Interviewer: The target is a response regulator from Spirosoma: MIDTPTPWIALLDDDEDDFMFWQYGFDNWAKTISLKWFVSAESFLGEAAKAANRPTAIVLDGVVPTDDQEAWLTTFLGHVCCQNIPVFMLSGQFNQEQQQRFLALGASGYLVKPTSFQELQDIILKVVDKQGPPVASL

The starting nanobody, numbered sequentially along its chain, is: EVQLVESGGGLVQAGESLRLSCAASGSLSNVYLMGWYRQPPGKQREGVAAIYFDIVPVYAESVKGRFAISKANAKNTVYLQMNSLRPEDTAVYYCKVKVGGKRYWGQGTQVTVSS

Co-folded model of the target and the binder:
Amino acid sequence: MIDTPTPWIALLDDDEDDFMFWQYGFDNWAKTISLKWFVSAESFLGEAAKAANRPTAIVLDGVVPTDDQEAWLTTFLGHVCCQNIPVFMLSGQFNQEQQQRFLALGASGYLVKPTSFQELQDIILKVVDKQGPPVASL
Amino acid sequence: EVQLVESGGGLVQAGESLRLSCAASGSLSNVYLMGWYRQPPGKQREGVAAIYFDIVPVYAESVKGRFAISKANAKNTVYLQMNSLRPEDTAVYYCKVKVGGKRYWGQGTQVTVSS
């Protein structure tokens, strides 16, 4: 029997409503993957420095005290914790210009916050299917 | 433009049950969630249970199996049935509605569970 650390995905979002809904989704469709919730980028970086394994993906929405998604995306992509780890950007509504900017900066995906059970399922399955770097198809 | 009225709090003994209700009025088309948060003494407010999109009940781990959330859509009223209450469930319970990108909170109702 081999003990391996549980794979985990970071949710960086300052809204507990989002976390509760995502956790519900993980409990239903990604039971073998831990979801860890962070309201600040600093608390995430602290956990990543201590954890036994790197996150398999990062989902980035809004964090305190700074809510500059492009700056945090760039920071994570260059940070030793998180090189080659897919970063998915989460937005409250679709914006094509924003999508283009995030993808050009190196995001692995652009997600719109789910407004239904089916949309939540689709998003979680997309994020867990892209656990390994590099992501070849999309 | 959304008003929330909570009721049903009180003092009960451990192991007993209590039912909270929250009546919502106002502009309630396409509600993202209706549910319950609580603030225990000296602690941060935390999520308890909510119904997302009028369909999906979601629970905090600490209350799964003991609490049940339901909604009477005709009355725009959400209920929290709290069974097997414990002293650590003591808190002010707040109703929350999220609709149209805005969050609305009730006034809070005290629940006190004595041993």

All structures and binding effects here are computer predictions rather than measurements.

What do the binder replacements F53S, V56L and R103K do in the first round?

Designer: They are predicted to diminish binding. Originally, F53 rests against target F21, T115 and S116, V56 meets target Y24 and F117, and R103 forms a salt bridge with target D15. The variant cannot be placed reliably, so the start remains the working design.

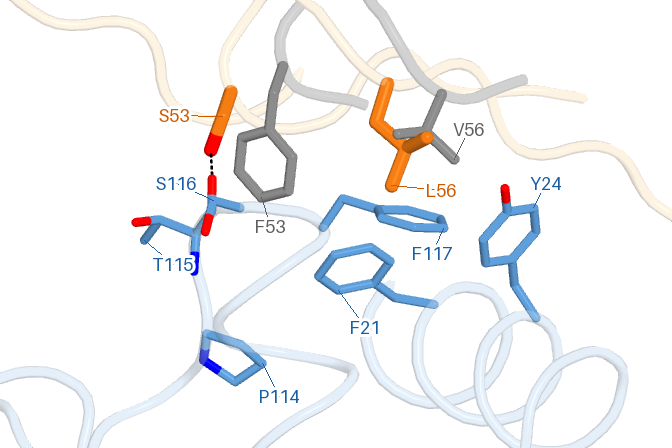
F53S and V56L near target F21, Y24 and F117, with old side chains gray, new ones orange and target residues blue. These views use one predicted model apiece and draw its polar contacts as dashes; a bond that most other predictions lack is treated as absent in the text.

Interviewer: What about F53W, V58E and R103Y?

Designer: The predicted effect is negative, and they are dropped. No dependable complex emerges. V58 lies against target M20 and Y24, where a charge may be unwelcome, but any of the three could be responsible.

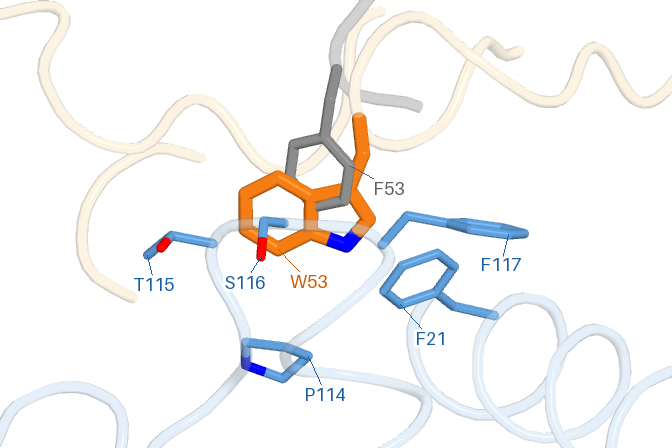
F53W beside target F21 and P114 to F117.

Interviewer: And I55D alone?

Designer: It is predicted to boost binding and joins the working design. Neither isoleucine nor aspartate touches the target consistently, so the contacts don't explain the gain.

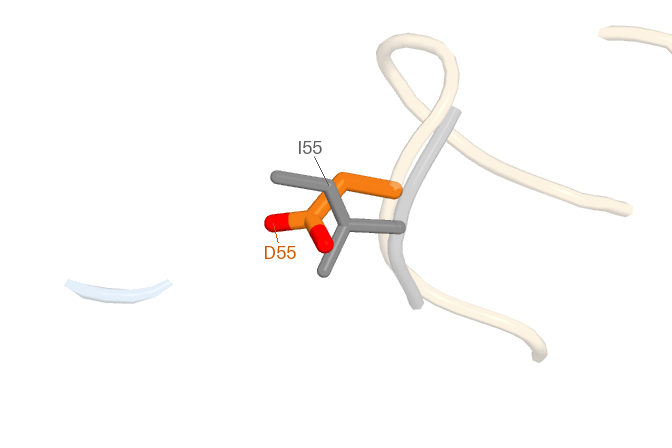
I55D, with no target residue close enough to draw.

Interviewer: How do Y52K, F53H and R103Y fare?

Designer: That variant is expected to be a much weaker binder and is discarded. Y52 hydrogen-bonds to the backbone of target D17 and, like F53, contacts target F21. Changing both rings while losing the R103 salt bridge may remove too much, though the new arrangement is uncertain.

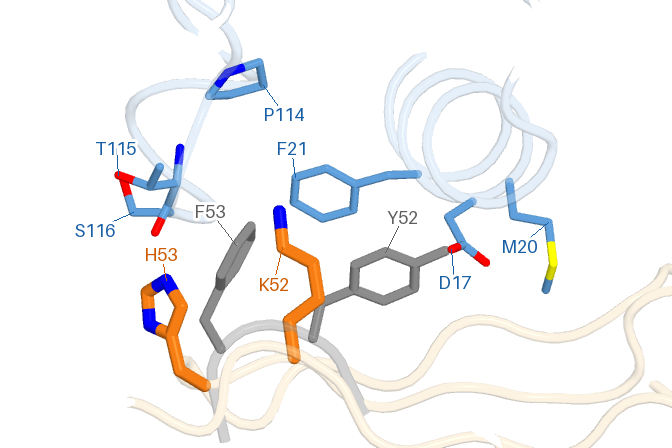
Y52K and F53H laid onto the earlier design's pose, near target D17, F21 and T115.

Interviewer: What happens with V58S and Y59R?

Designer: They are predicted to diminish binding, so neither stays. Y59 only grazes target M20, while V58 sits against target M20 and Y24. A polar serine may suit that greasy patch poorly, but there is no trustworthy structure to check.

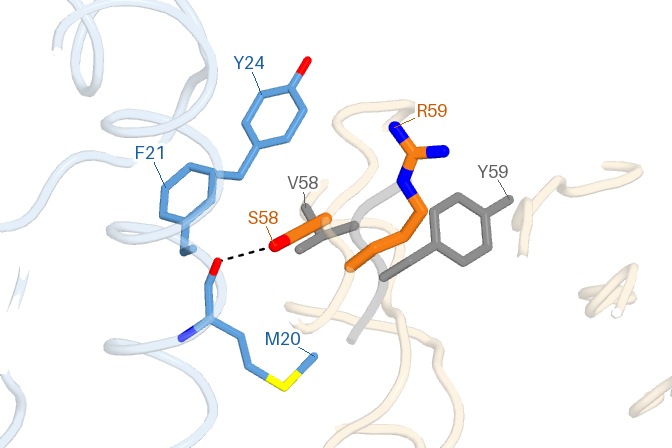
V58S and Y59R near target M20, F21 and Y24.

Interviewer: And Y52S with R103K?

Designer: This variant is predicted to bind more tightly, and both replacements are kept. S52 gives up the hydrogen bond to target D17 but still touches target F21, and K103 preserves the salt bridge to target D15. Binder L33 now reaches F21 as F53 leaves it, and binder Y32 meets target T115. The smaller serine may let the loops settle differently.

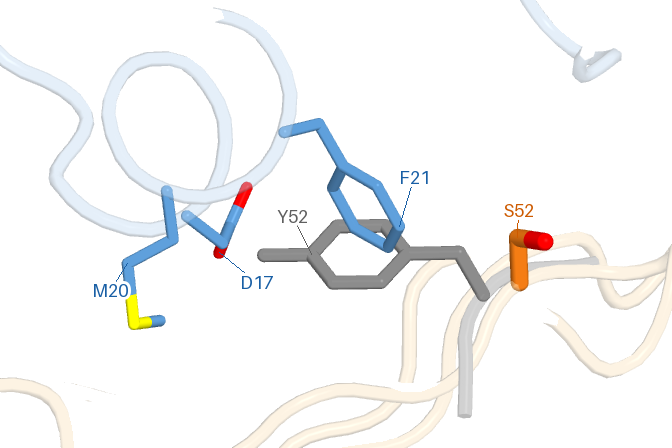
Y52S beside target D17, M20 and F21.

Interviewer: What does D54G do?

Designer: Predicted binding is essentially unchanged, so D54 stays. The aspartate touches target S116 and hydrogen-bonds to the backbone of target F117. Glycine loses both, perhaps offset by binder F53 reaching target F21 and P114, and binder V56 also reaching F21.

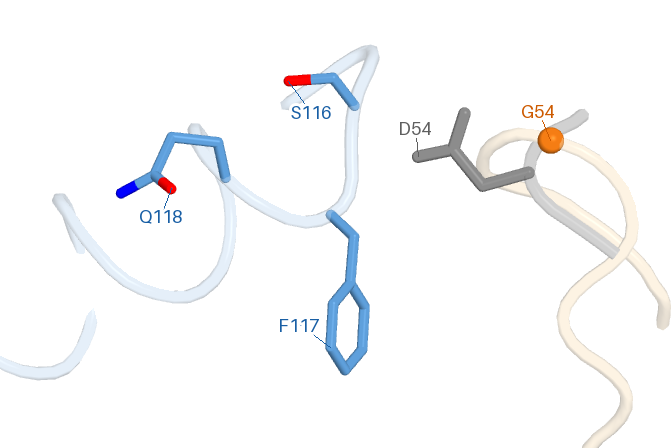
D54G beside target S116, F117 and Q118.

Interviewer: Suppose D54G comes with L33F and V58A?

Designer: The predicted effect is strongly negative, and the set is dropped. L33 lies against target D17 and F21, and V58 against target M20, F21 and Y24. Phenylalanine might crowd its site, but without a credible bound structure that is conjecture.

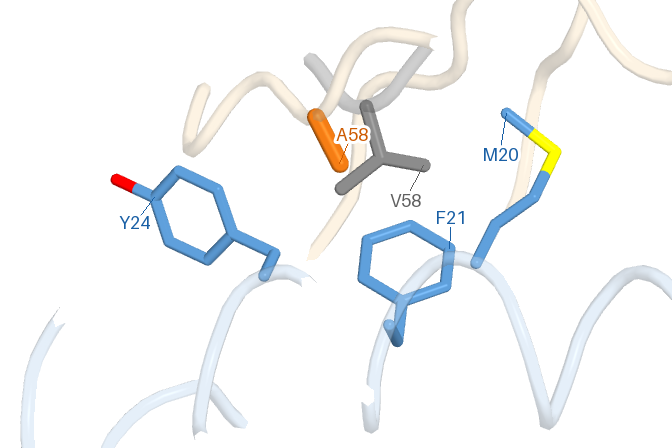
V58A beside target M20, F21 and Y24.

Interviewer: How about L33Q, V58F and K96Y?

Designer: They are predicted to diminish binding sharply, leaving the working design as it is. Both nonpolar contacts with target F21 are altered, and tyrosine cannot reproduce K96's salt bridges to target D15 and D17. The lost charge plausibly matters, although the new contacts are unresolved.

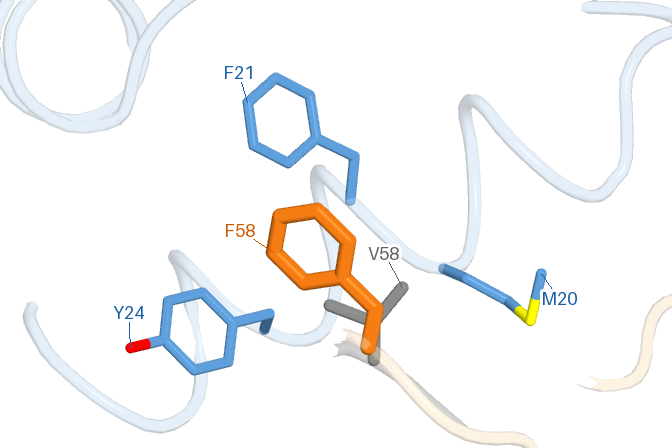
V58F beside target M20, F21 and Y24.

Interviewer: And D54K by itself?

Designer: It is predicted to bind far more weakly and is set aside. No convincing placement is found. Glycine loses the contacts with target S116 and F117 at no apparent cost, so lysine's length or positive charge is the likelier problem.

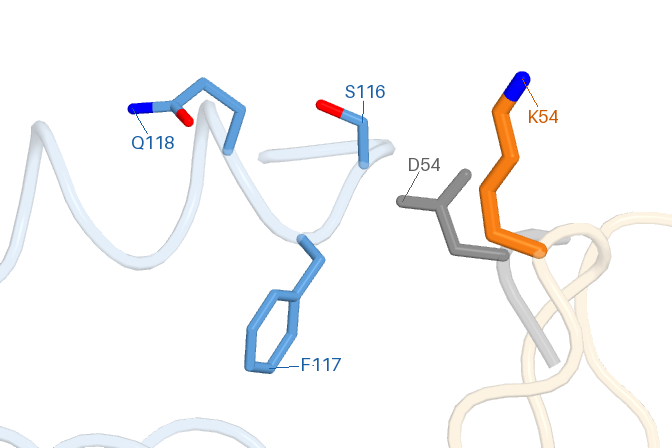
D54K beside target S116, F117 and Q118.

Interviewer: What comes of K98T?

Designer: The predicted effect is positive, and T98 is carried forward. That is surprising, because K98 forms salt bridges with target D15, D17 and D18, while threonine makes no lasting contact. However, binder Y32 gains a hydrogen bond to D18 and contact with target F21. Exposed salt bridges often contribute little, and removing this lysine may give the tyrosine room.

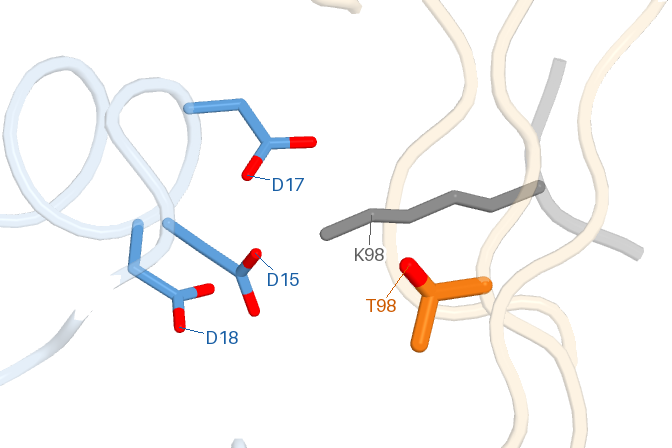
K98T near target D15, D17 and D18.

Interviewer: What about a round with L33S, D54G and V58A?

Designer: The result is expected to be a stronger binder and becomes the working design. S33 keeps leucine's contact with target F21 and adds a hydrogen bond to target D17. G54 trades target S116 and F117 for a backbone-to-backbone hydrogen bond with target T115, whose backbone binder S52 now bonds too. A58 retains target M20 and F21 but loses Y24. The contrast with the earlier L33F combination suggests that position 33 prefers a small residue, though K98T also separates those variants.

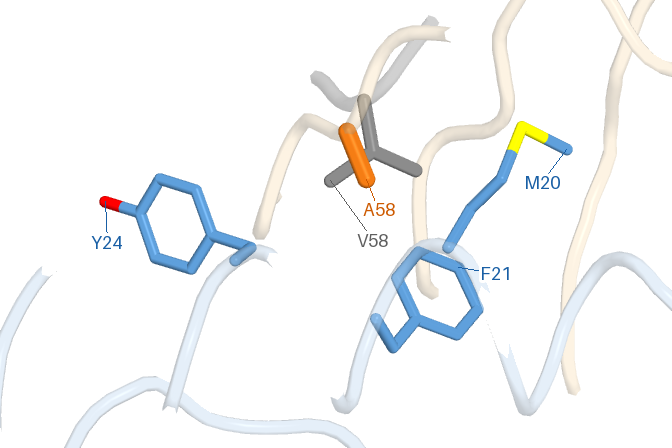
V58A near target M20, F21 and Y24.

Interviewer: How do S33W and Y59Q fare?

Designer: They are predicted to diminish binding greatly and are not kept. Y59 only brushes target M20, so suspicion falls on the tryptophan, which replaces serine's hydrogen-bonding hydroxyl with a bulky ring beside target D17 and F21. The variant's position is too uncertain to confirm this.

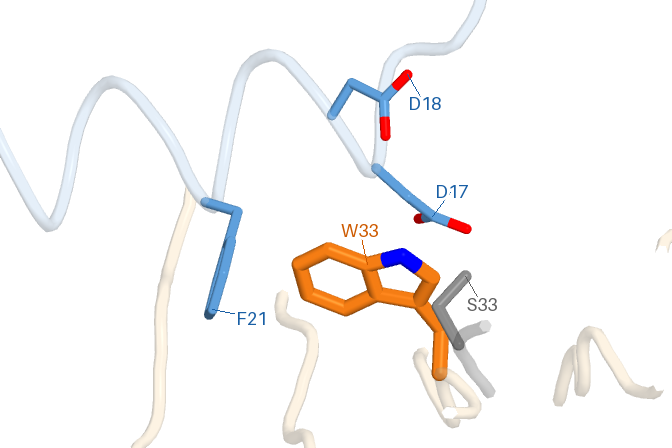
S33W beside target D17, D18 and F21.

Interviewer: What if S52Y restores the original tyrosine?

Designer: The predicted effect is strongly negative, so serine stays. Tyrosine regains its bond to the backbone of target D17 but loses serine's to target T115, and binder Y32 comes away from target F21, K113 and T115. The large ring appears to disrupt its neighbors' fit.

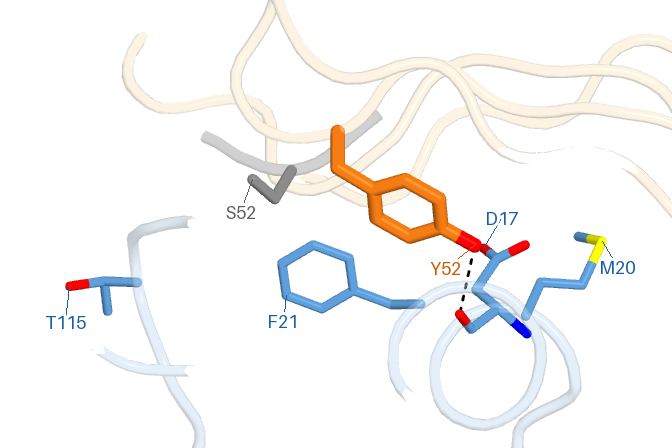
S52Y among target D17, M20, F21 and T115.

Interviewer: And Y32K with G54F?

Designer: That variant is predicted to bind more weakly and is dropped. K32 holds none of tyrosine's contacts with target D18, F21, K113 and T115. F54 spreads along target P114 to F117, but the hydrogen bonds from binder positions 52 and 54 to T115 disappear. Either replacement could account for the loss.

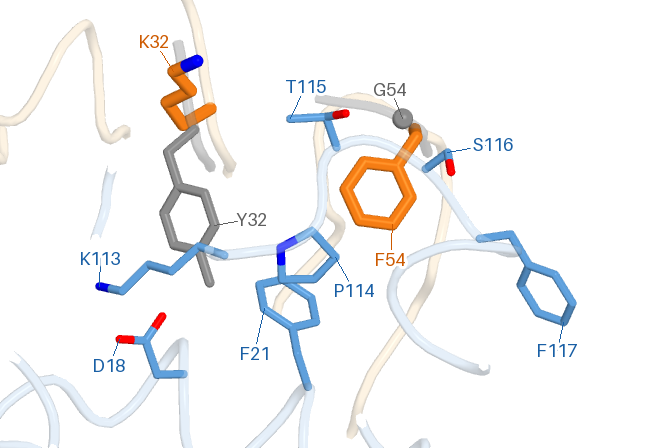
G54F and Y32K near target D18, F21 and K113 to F117.

Interviewer: What does S52F do?

Designer: It is predicted to diminish binding, so S52 remains. Phenylalanine leans on target D17, M20 and F21 without serine's bond to target T115, and binder Y32 loses the same contacts as with S52Y. This points to ring bulk as the shared difficulty.

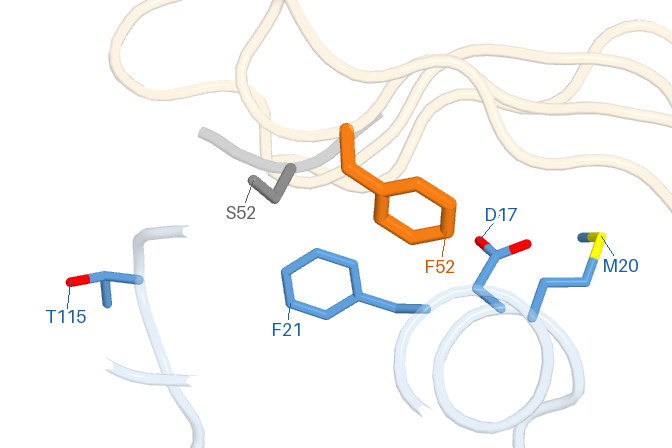
S52F among target D17, M20, F21 and T115.

Interviewer: And D55V?

Designer: That is expected to be a far weaker binder, and D55 stays. Aspartate only skims target T115 and F117. Valine settles against target F21 and S116, while binder Y32 and S52 lose their hold on T115. Since isoleucine also trails aspartate, a hydrophobic residue here may favor a less suitable loop arrangement.

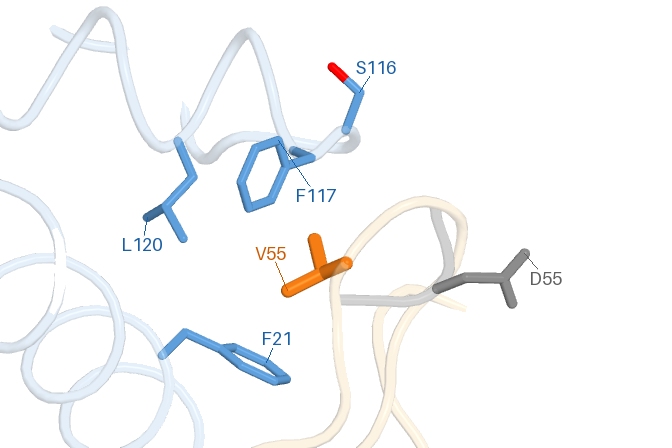
D55V near target F21, S116, F117 and L120.

Interviewer: Which design is best overall?

Designer: The one carrying L33S, Y52S, D54G, I55D, V58A, K98T and R103K. It has a confidently modelled interface and is predicted to bind far more tightly than the start: EVQLVESGGGLVQAGESLRLSCAASGSLSNVYSMGWYRQPPGKQREGVAAISFGDVPAYAESVKGRFAISKANAKNTVYLQMNSLRPEDTAVYYCKVTVGGKKYWGQGTQVTVSS

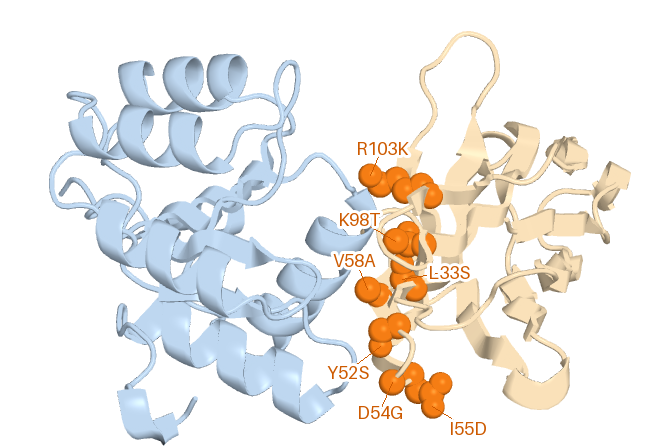
The final complex, with the target pale blue, the binder pale orange and side chains that differ from the start as orange spheres.

Interviewer: What does this target want from a binder?

Designer: The predictions favor surrounding target F21 with small binder residues, S33, A50, S52 and A58, plus the ring of Y32, which also hydrogen-bonds to target D18. Serine at 52 has the clearest support, and together with G54 it bonds to the backbone of target T115. Nonpolar V56 and P57 on the binder cover target F117.

The target's acidic stretch is met by hydrogen-bond donors and selected positive charges: binder S33 and Y37 bond to D17, the G47 backbone bonds to E16, and K96 pairs with D15 and D17. Farther along, binder K64 pairs with target D27. Extra salt bridges need not help, since threonine is preferred to lysine at binder position 98.

The predictions also favor keeping aspartate at binder position 55, and avoiding aromatic rings at 52, lysine at 54, branched hydrophobic residues at 55 and, less certainly, bulk at 33.